The binder covered a surface made mostly of β-strands and their adjoining loops, where hydrophobic side chains lay among charged and polar ones. That surface belonged to a biotin-requiring enzyme from Lactobacillales, of which the sequence here may be a single domain.

Target: MKHYEITVNGQVYQVAVEEVDAAASTSSHQQTPEKTQQKPPLQQSTVSEKATVVAPMPGTILRVLVNEGQTIKAGAVLCILEAMKMENEIVAPTDGVIASLKIAANQKVDSGDLLVVIS

Starting antibody Fv (VH and VL): VH: EVQLVQSGAEVKKPGASVKVSCKASGYTFTKFNMHWVRQAPGQGLEWIGYIDTDEGEATYARKFQGRVTMTADTSTSTVYMELSSLRSEDTAVYYCARNTTSGREKTTYWGQGTLVTVSS VL: DVQVTQSPSSLSASVGDRVTITCRSSQSSSDRNRYILRSWYLHKPGKAPQLLIYEASKRASGVPDRFSGSGSGTDFTLTISSLQPEDFATYYCQQEYSLKATFGQGTKVEIK

Here is the predicted structure of the unmutated complex.
Amino acid sequence: MKHYEITVNGQVYQVAVEEVDAAASTSSHQQTPEKTQQKPPLQQSTVSEKATVVAPMPGTILRVLVNEGQTIKAGAVLCILEAMKMENEIVAPTDGVIASLKIAANQKVDSGDLLVVIS
Amino acid sequence: EVQLVQSGAEVKKPGASVKVSCKASGYTFTKFNMHWVRQAPGQGLEWIGYIDTDEGEATYARKFQGRVTMTADTSTSTVYMELSSLRSEDTAVYYCARNTTSGREKTTYWGQGTLVTVSS
Amino acid sequence: DVQVTQSPSSLSASVGDRVTITCRSSQSSSDRNRYILRSWYLHKPGKAPQLLIYEASKRASGVPDRFSGSGSGTDFTLTISSLQPEDFATYYCQQEYSLKATFGQGTKVEIK
């Protein structure tokens, strides 16, 4: 699992997504070629439809760009993770409000550690 | 409730080494790096380096490279900073500090400081 | 190594004055360096440093509204809008990039 931000001259959000398959095998289904962030079709609210954002790899949080209670849009950069000597932008997978922020700058994380909960 | 408690003052002769400890409590020790900062009398704050408390790897300011060694003991939640080949200019108060931050925590935590005096 | 030059090195002011302290870094914040963290600390003798401002402009917990920070590029500033007696201290700017920190040399603020 990895996510790098570098790219395109214009602005391109690098997307970090929770990897759902803990399958032992490699890839099950990956789709990243376009800089598209789809909005959730319908935010009916109520039923805890929360997005969890987890660390895609071990590293150190260099900067947190959001606060609890902040409204954000899909693709917004939530934090910067240094891994393998590269800075990686961790982005919001959906619109919402930062319901829980589990990280601070200079904090160490492992792959799969919870970073942010978006509601 | 985060606390960083450092070892007591030390008096050393030039050429010796000193090892200062910093015991952490009130948080998960391996989830944060630990920094060391010093202040010599009449001088400003000077960053020495940091240690990755989980992996044990340290990064040092260029001025201290070769003379400083940082280690971490996860079983006691304690970080150590050893400075060798001491000179009188190394007389200072040495602080451990858990990072400044953004996000969930909006403050830094500092140890109480350890005075190291280097005199003949 | 990154250099951070702080000015002035000392100043005298009266209670109620507006005070501005400036730091200049040899490393510019830009798209290539957007992860640079800039902070301001207050330090009184016999006490550990206290964080005032982080991320250039955000006040740390419990810091009064009279403290504000700003800046971009190579320059960043701390402003105390109305100096109070308890603000007599030495102030340090700090820059951090990839966890490596550099402090300015300090500004001693003395009350007239």

All structures were computed, and every statement about binding describes the quality of a predicted interface, untested by experiment. Binder residues carry H: for the heavy chain or L: for the light chain, and target residues have no prefix. Numbering runs sequentially along each chain and follows no antibody scheme. In each round a script made a change to the parent, meaning the best design up to that point.

## Round 1: H:N99Y

H:N99Y replaced an asparagine in CDR-H3 with tyrosine. The starting design could not be placed reliably on the target, so the asparagine had no contacts to describe.

Predicted affinity rose sharply, and the variant became the parent. The backbone of H:Y99 formed a hydrogen bond to N106. Because an asparagine has the same backbone, this bond alone did not explain the gain. The ring may have helped to hold CDR-H3 in a shape that fitted the target.

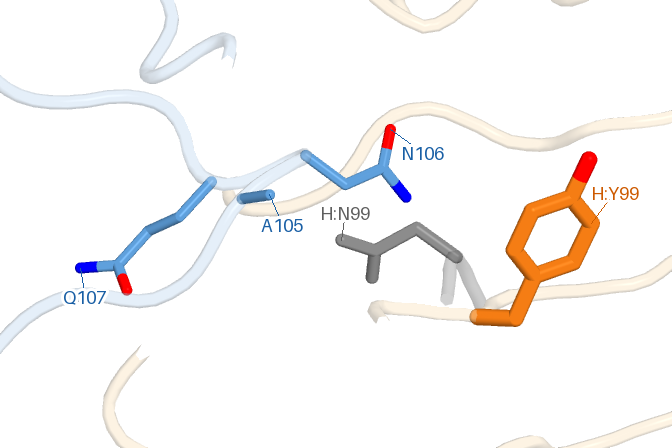
H:N99Y beside A105, N106 and Q107, with the old side chain in gray, the new one in orange and the target's residues in blue. Each close-up shows one of several predicted models, with close polar atoms joined by dashes; some don't hold up in repeat predictions, and the text doesn't count them.

## Round 2: L:I36L

In CDR-L1, L:I36L exchanged an isoleucine for its isomer leucine. The isoleucine had hydrogen-bonded to R63 through its backbone.

Predicted affinity was essentially unchanged, and the parent stayed. L:L36 made the same bond, while nearby L:R34 stopped resting against V77. A contact made by the main chain probably had little reason to favor one of these similar side chains over the other.

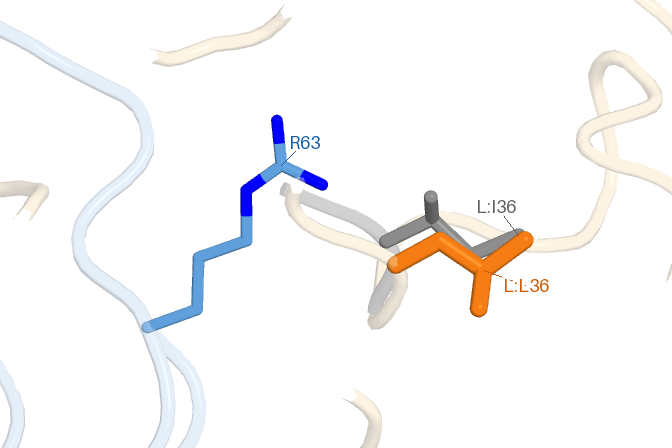
L:I36L shown with target residue R63.

## Round 3: L:R32S

L:R32S put a small, neutral serine in place of a CDR-L1 arginine that had no consistent contact with the target.

The variant was about as good a predicted binder as the parent and was not kept. The serine found no lasting partner either, which suggested that neither length nor positive charge at this position contributed much to the interface.

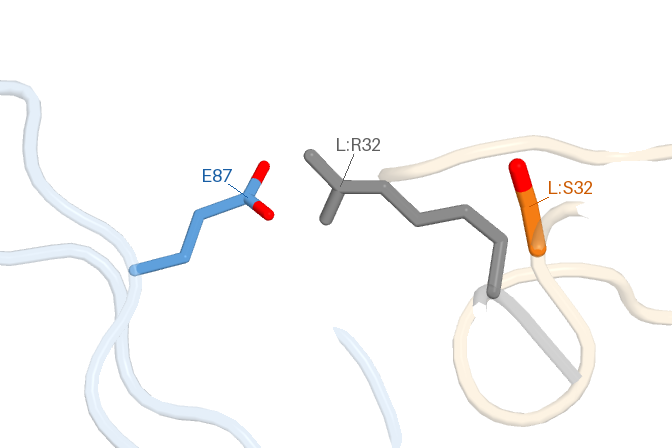
L:R32S shown with target residue E87.

## Round 4: H:G103S

H:G103S added a small side chain to a CDR-H3 glycine that had only grazed V64, N67, L101, I103 and A104.

Predicted affinity fell steeply, and the change was dropped. The variant had no dependable placement on the target, so no new contacts could be read. With so many target residues close by, there may have been no room for a side chain. The loop may also have needed backbone angles that glycine adopts more easily than other residues.

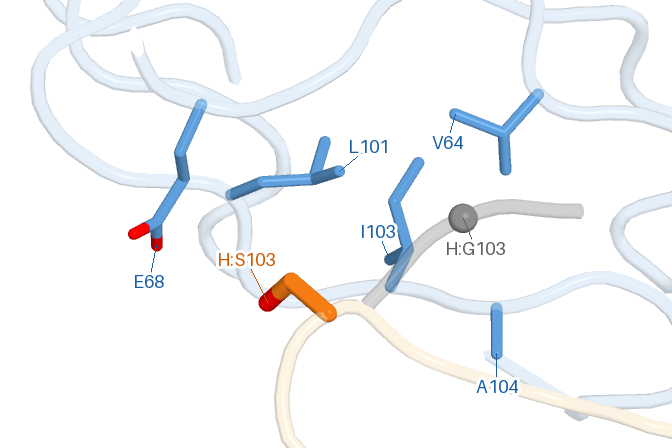
H:G103S laid onto the parent's pose, among V64, E68, L101, I103 and A104.

## Round 5: H:S102Y

H:S102Y brought an aromatic ring to the neighboring CDR-H3 position. The serine there had nestled against V64 and hydrogen-bonded to its backbone, while its own main chain bonded to that of A105.

This was a far poorer predicted binder, and the parent was retained. The model no longer settled on a binding position. Tyrosine also has a hydroxyl, but carries it much farther from the main chain, so it probably could neither fit the space nor reproduce the bond to V64.

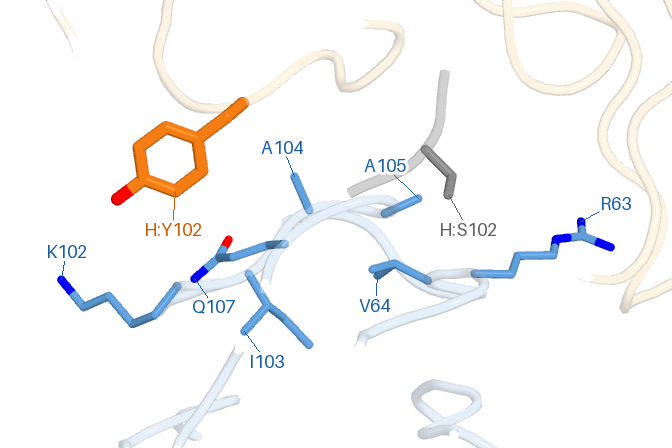
H:S102Y overlaid on the parent's pose, with target residues including R63, V64, A104 and A105.

## Round 6: H:N33S

H:N33S shortened a CDR-H1 asparagine. Its backbone had hydrogen-bonded to N106, including a direct link between the main chains.

Predicted affinity fell, so the parent remained. H:S33 still reached N106 through its backbone, but the link between main chains was gone. In CDR-H2, H:D54 gained packing against K108 and H:E55 gained a salt bridge to it, without making up the loss. The asparagine side chain may have mattered indirectly, by positioning its own backbone.

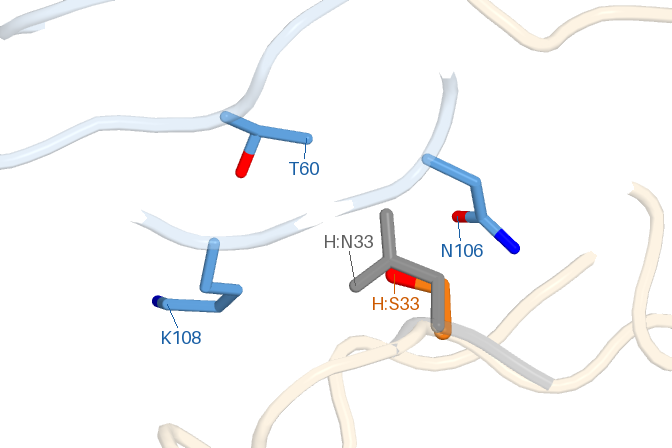
H:N33S near T60, N106 and K108.

## Round 7: H:N33Y

With H:N33Y, the same asparagine, whose backbone held N106, gave way to a much larger tyrosine.

The result was a poorer predicted binder than the parent and was set aside. H:Y33 hydrogen-bonded to T60 and lay against both T60 and K108, and H:K31 gained a salt bridge with D113. However, this position no longer bonded to N106. The new side-chain contacts were apparently worth less than the backbone pairing they displaced.

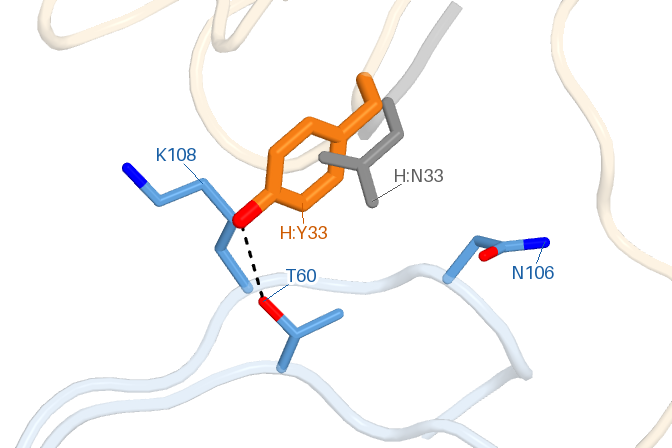
H:N33Y with T60, N106 and K108 of the target.

## Round 8: H:N33F

H:N33F placed a ring without a hydroxyl at that position, again replacing the asparagine that bonded to N106.

Predicted affinity fell by a wide margin, and the parent stood. H:F33 leaned on T60 and K108 but formed no hydrogen bond to T60 or N106. Elsewhere, H:K31 paired with D113, H:D54 met K108 and L:E96 hydrogen-bonded to N106. The salt bridge from H:E57 to K85 disappeared, as did the packing of H:S102 against V64 and of L:R34 against V77.

Serine, tyrosine and phenylalanine all lost the main-chain pairing with N106, which made it a plausible shared cause. The missing bond to T60 and the wider rearrangement may explain why phenylalanine fared worse than tyrosine.

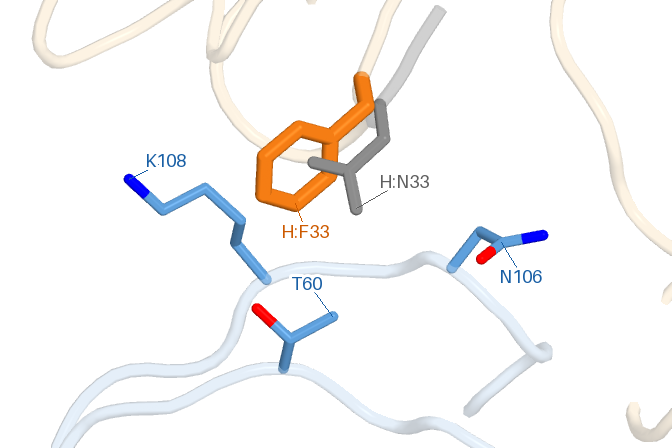
H:N33F alongside T60, N106 and K108.

## Round 9: H:S102R

H:S102R substituted a long, positively charged arginine for the serine that bonded to the backbones of V64 and A105.

The variant was a much poorer predicted binder and was discarded. No trustworthy complex emerged. Arginine is more flexible than tyrosine, but it was probably still too large for a place where the loop ran directly against the target's main chain.

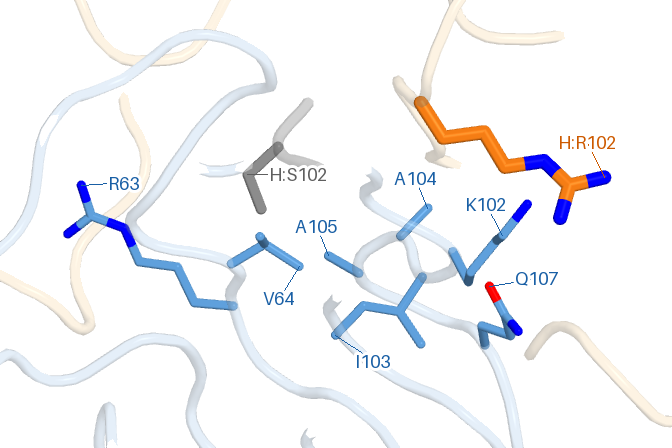
H:S102R laid onto the parent's pose, near target residues including R63, V64, K102 and A105.

## Round 10: L:R34Y

L:R34Y replaced a CDR-L1 arginine that had formed a salt bridge with E89, rested on L65 and V77, and hydrogen-bonded to R63 through its backbone.

Predicted affinity held about level, and the change was not carried forward. L:Y34 kept the bond to R63 and the contact with L65, and it met E89 with a hydrogen bond. Packing against V77 was lost, along with the backbone bond from L:N33 to R63. Tyrosine seemed to supply enough of arginine's combination of nonpolar surface and polar tip that the charge was dispensable.

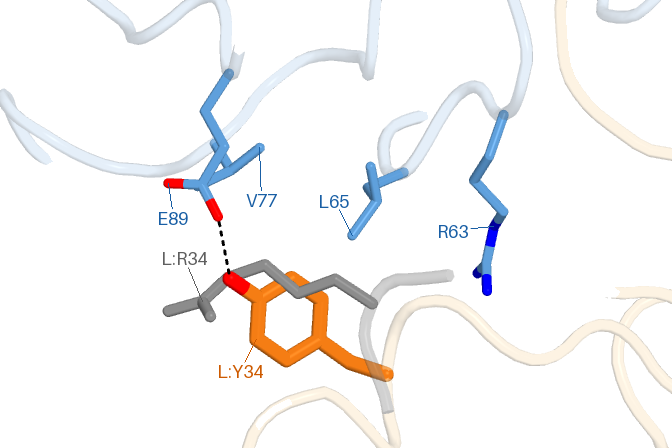
L:R34Y among R63, L65, V77 and E89.

## Round 11: H:S102F

H:S102F set a hydrophobic phenylalanine where serine had touched V64 and hydrogen-bonded to the main chain at V64 and A105.

A large fall in predicted affinity followed, leaving the parent in place. The binder's position on the target became uncertain. As with tyrosine and arginine, the likely cause was added bulk together with the loss of a hydroxyl close to the backbone.

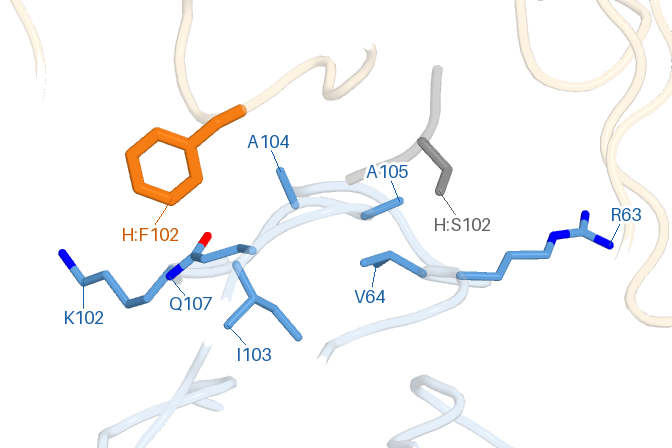
H:S102F superimposed on the parent's pose, with V64, I103, A104 and A105 among the target residues drawn.

## Round 12: H:T100S

H:T100S removed a methyl group from a CDR-H3 threonine that had sat against A104.

The variant was a better predicted binder and became the parent, now carrying H:N99Y+H:T100S. In place of the packing against A104, H:S100 formed a hydrogen bond to the backbone of A105. Without the methyl branch, the hydroxyl was probably freer to turn toward the target's main chain.

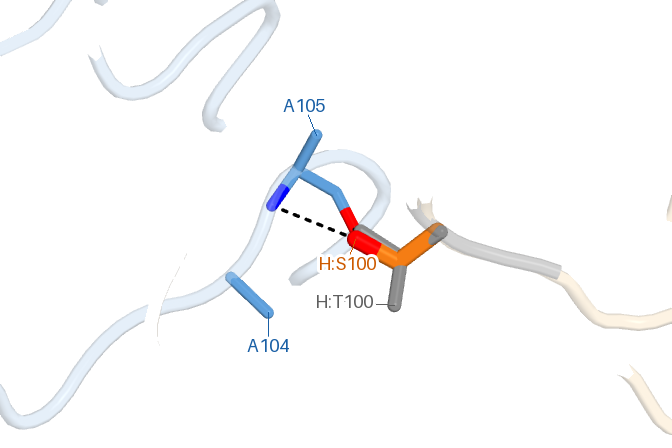
H:T100S next to A104 and A105.

## Round 13: H:S102V

H:S102V introduced a compact, branched valine in place of the serine that linked CDR-H3 to V64 and A105.

Predicted affinity fell far below that of the new parent, and the change was rejected. The variant could not be docked with any certainty. Valine is only modestly larger than serine, so long side chains and rings were not the only problem. Every replacement tried here both added volume and removed the serine hydroxyl, so the two effects could not be separated.

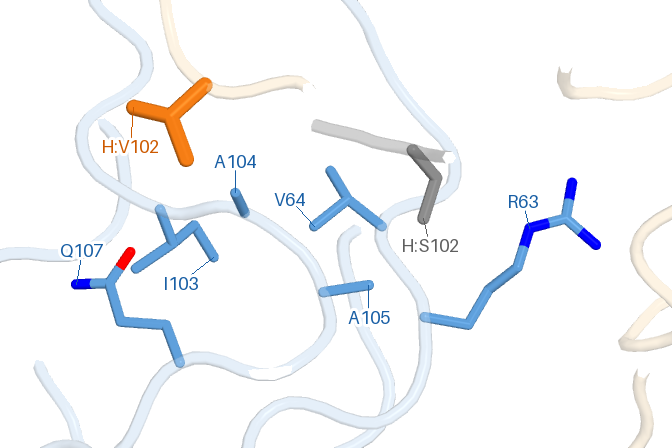
H:S102V laid onto the parent's pose, beside R63, V64, I103, A104, A105 and Q107.

## Round 14: H:G103M

H:G103M gave a long, flexible side chain to the glycine that lightly brushed V64, N67, L101, I103 and A104.

This made a far poorer predicted binder, and the parent was kept. No reliable binding arrangement was found. Methionine might have suited the largely hydrophobic neighbors, yet it fared like the polar serine. That pointed to limited space or loop geometry as the constraint, more than to polarity.

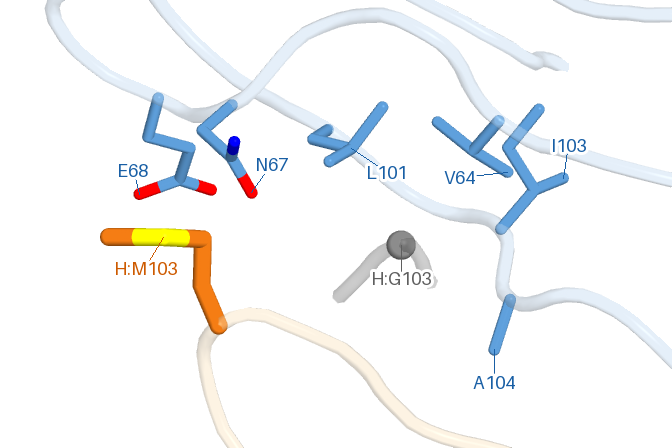
H:G103M overlaid on the parent's pose, with V64, N67, E68, L101, I103 and A104.

## Round 15: L:I36V

L:I36V trimmed a carbon from the CDR-L1 isoleucine, which in this parent made only glancing contact with R63.

There was no appreciable shift in predicted affinity, and the parent stayed. L:V36 touched R63 just as lightly, and on the other chain H:K31 gained a salt bridge with D110. Together with the leucine result, this suggested that the exact shape of the aliphatic side chain mattered little.

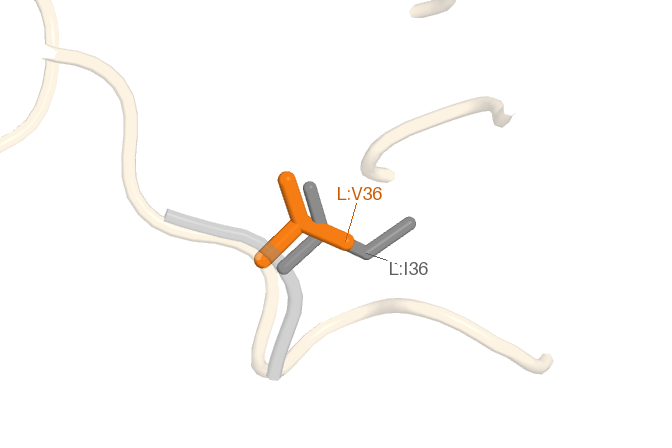
L:I36V, with no target residue near enough to be drawn.

## Round 16: H:K31L

H:K31L exchanged a CDR-H1 lysine for leucine. The lysine had hydrogen-bonded to the backbone of K108 through both its main chain and its side chain.

Predicted affinity fell, and the change was not adopted. H:L31 preserved the main-chain bond, but its side chain had no donor to offer K108. The salt bridge from H:D54 to K108 and the packing of H:R104 against L101 also vanished. A looser hold around K108 was a likely reason for the decline.

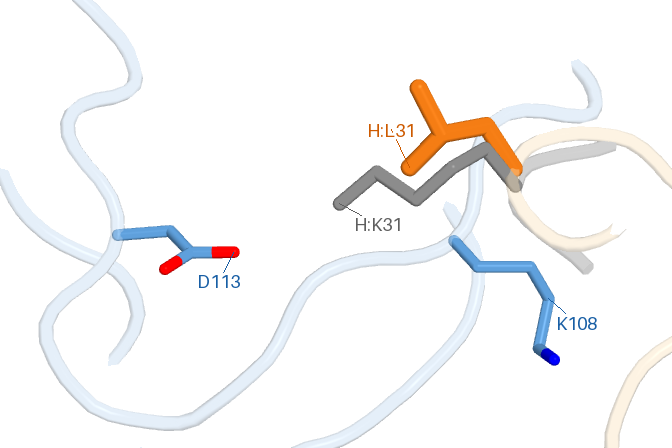
H:K31L near K108 and D113.

## The resulting design

The best design overall was the parent from round 12, H:N99Y+H:T100S. It was a far better predicted binder than the starting Fv, and its interface was modelled with confidence.

Final sequence: VH: EVQLVQSGAEVKKPGASVKVSCKASGYTFTKFNMHWVRQAPGQGLEWIGYIDTDEGEATYARKFQGRVTMTADTSTSTVYMELSSLRSEDTAVYYCARYSTSGREKTTYWGQGTLVTVSS VL: DVQVTQSPSSLSASVGDRVTITCRSSQSSSDRNRYILRSWYLHKPGKAPQLLIYEASKRASGVPDRFSGSGSGTDFTLTISSLQPEDFATYYCQQEYSLKATFGQGTKVEIK

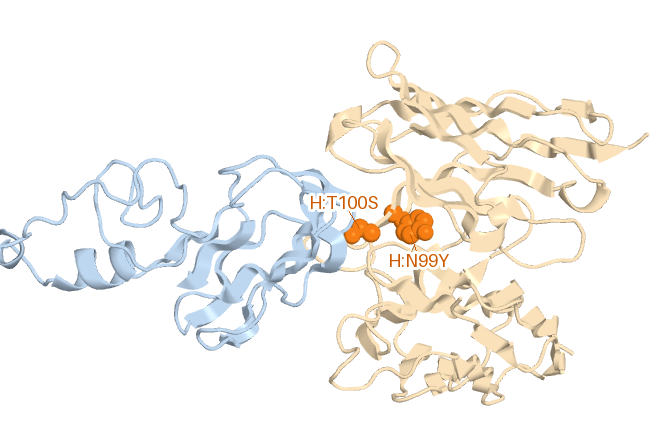
The whole final complex, with the target in pale blue, the binder in pale orange and the side chains that differ from the start as orange spheres.

## What the predictions favored

The predictions favored a binder that lay close along the target from I103 to K108, and against V64, making hydrogen bonds to the exposed backbone. CDR-H3 carried much of this. Tyrosine at H:99 gave the largest gain, possibly by shaping the loop, and the preferred residues beyond it were small: serine at H:100, serine at H:102 and glycine at H:103. In CDR-H1, the models preferred asparagine at H:33, with its backbone paired to N106, and lysine at H:31, whose side chain could donate a hydrogen bond to the backbone of K108.

Around that core, H:D52 and H:D54 offered negative charge to K108, and H:E57 did the same for K85. On the light chain, L:Y35 covered L65 and I80 and bonded to E89, while L:S98 and L:L99 covered L62. These residues were never varied, so their importance was untested. The light-chain positions that were varied proved tolerant: serine at L:32, tyrosine at L:34 and leucine or valine at L:36 left predicted affinity about the same.

The changes to avoid, according to the predictions, were added bulk at H:102, a side chain at H:103, a nonpolar leucine at H:31, and replacements at H:33 that gave up the main-chain pairing with N106, even when they brought new contacts elsewhere.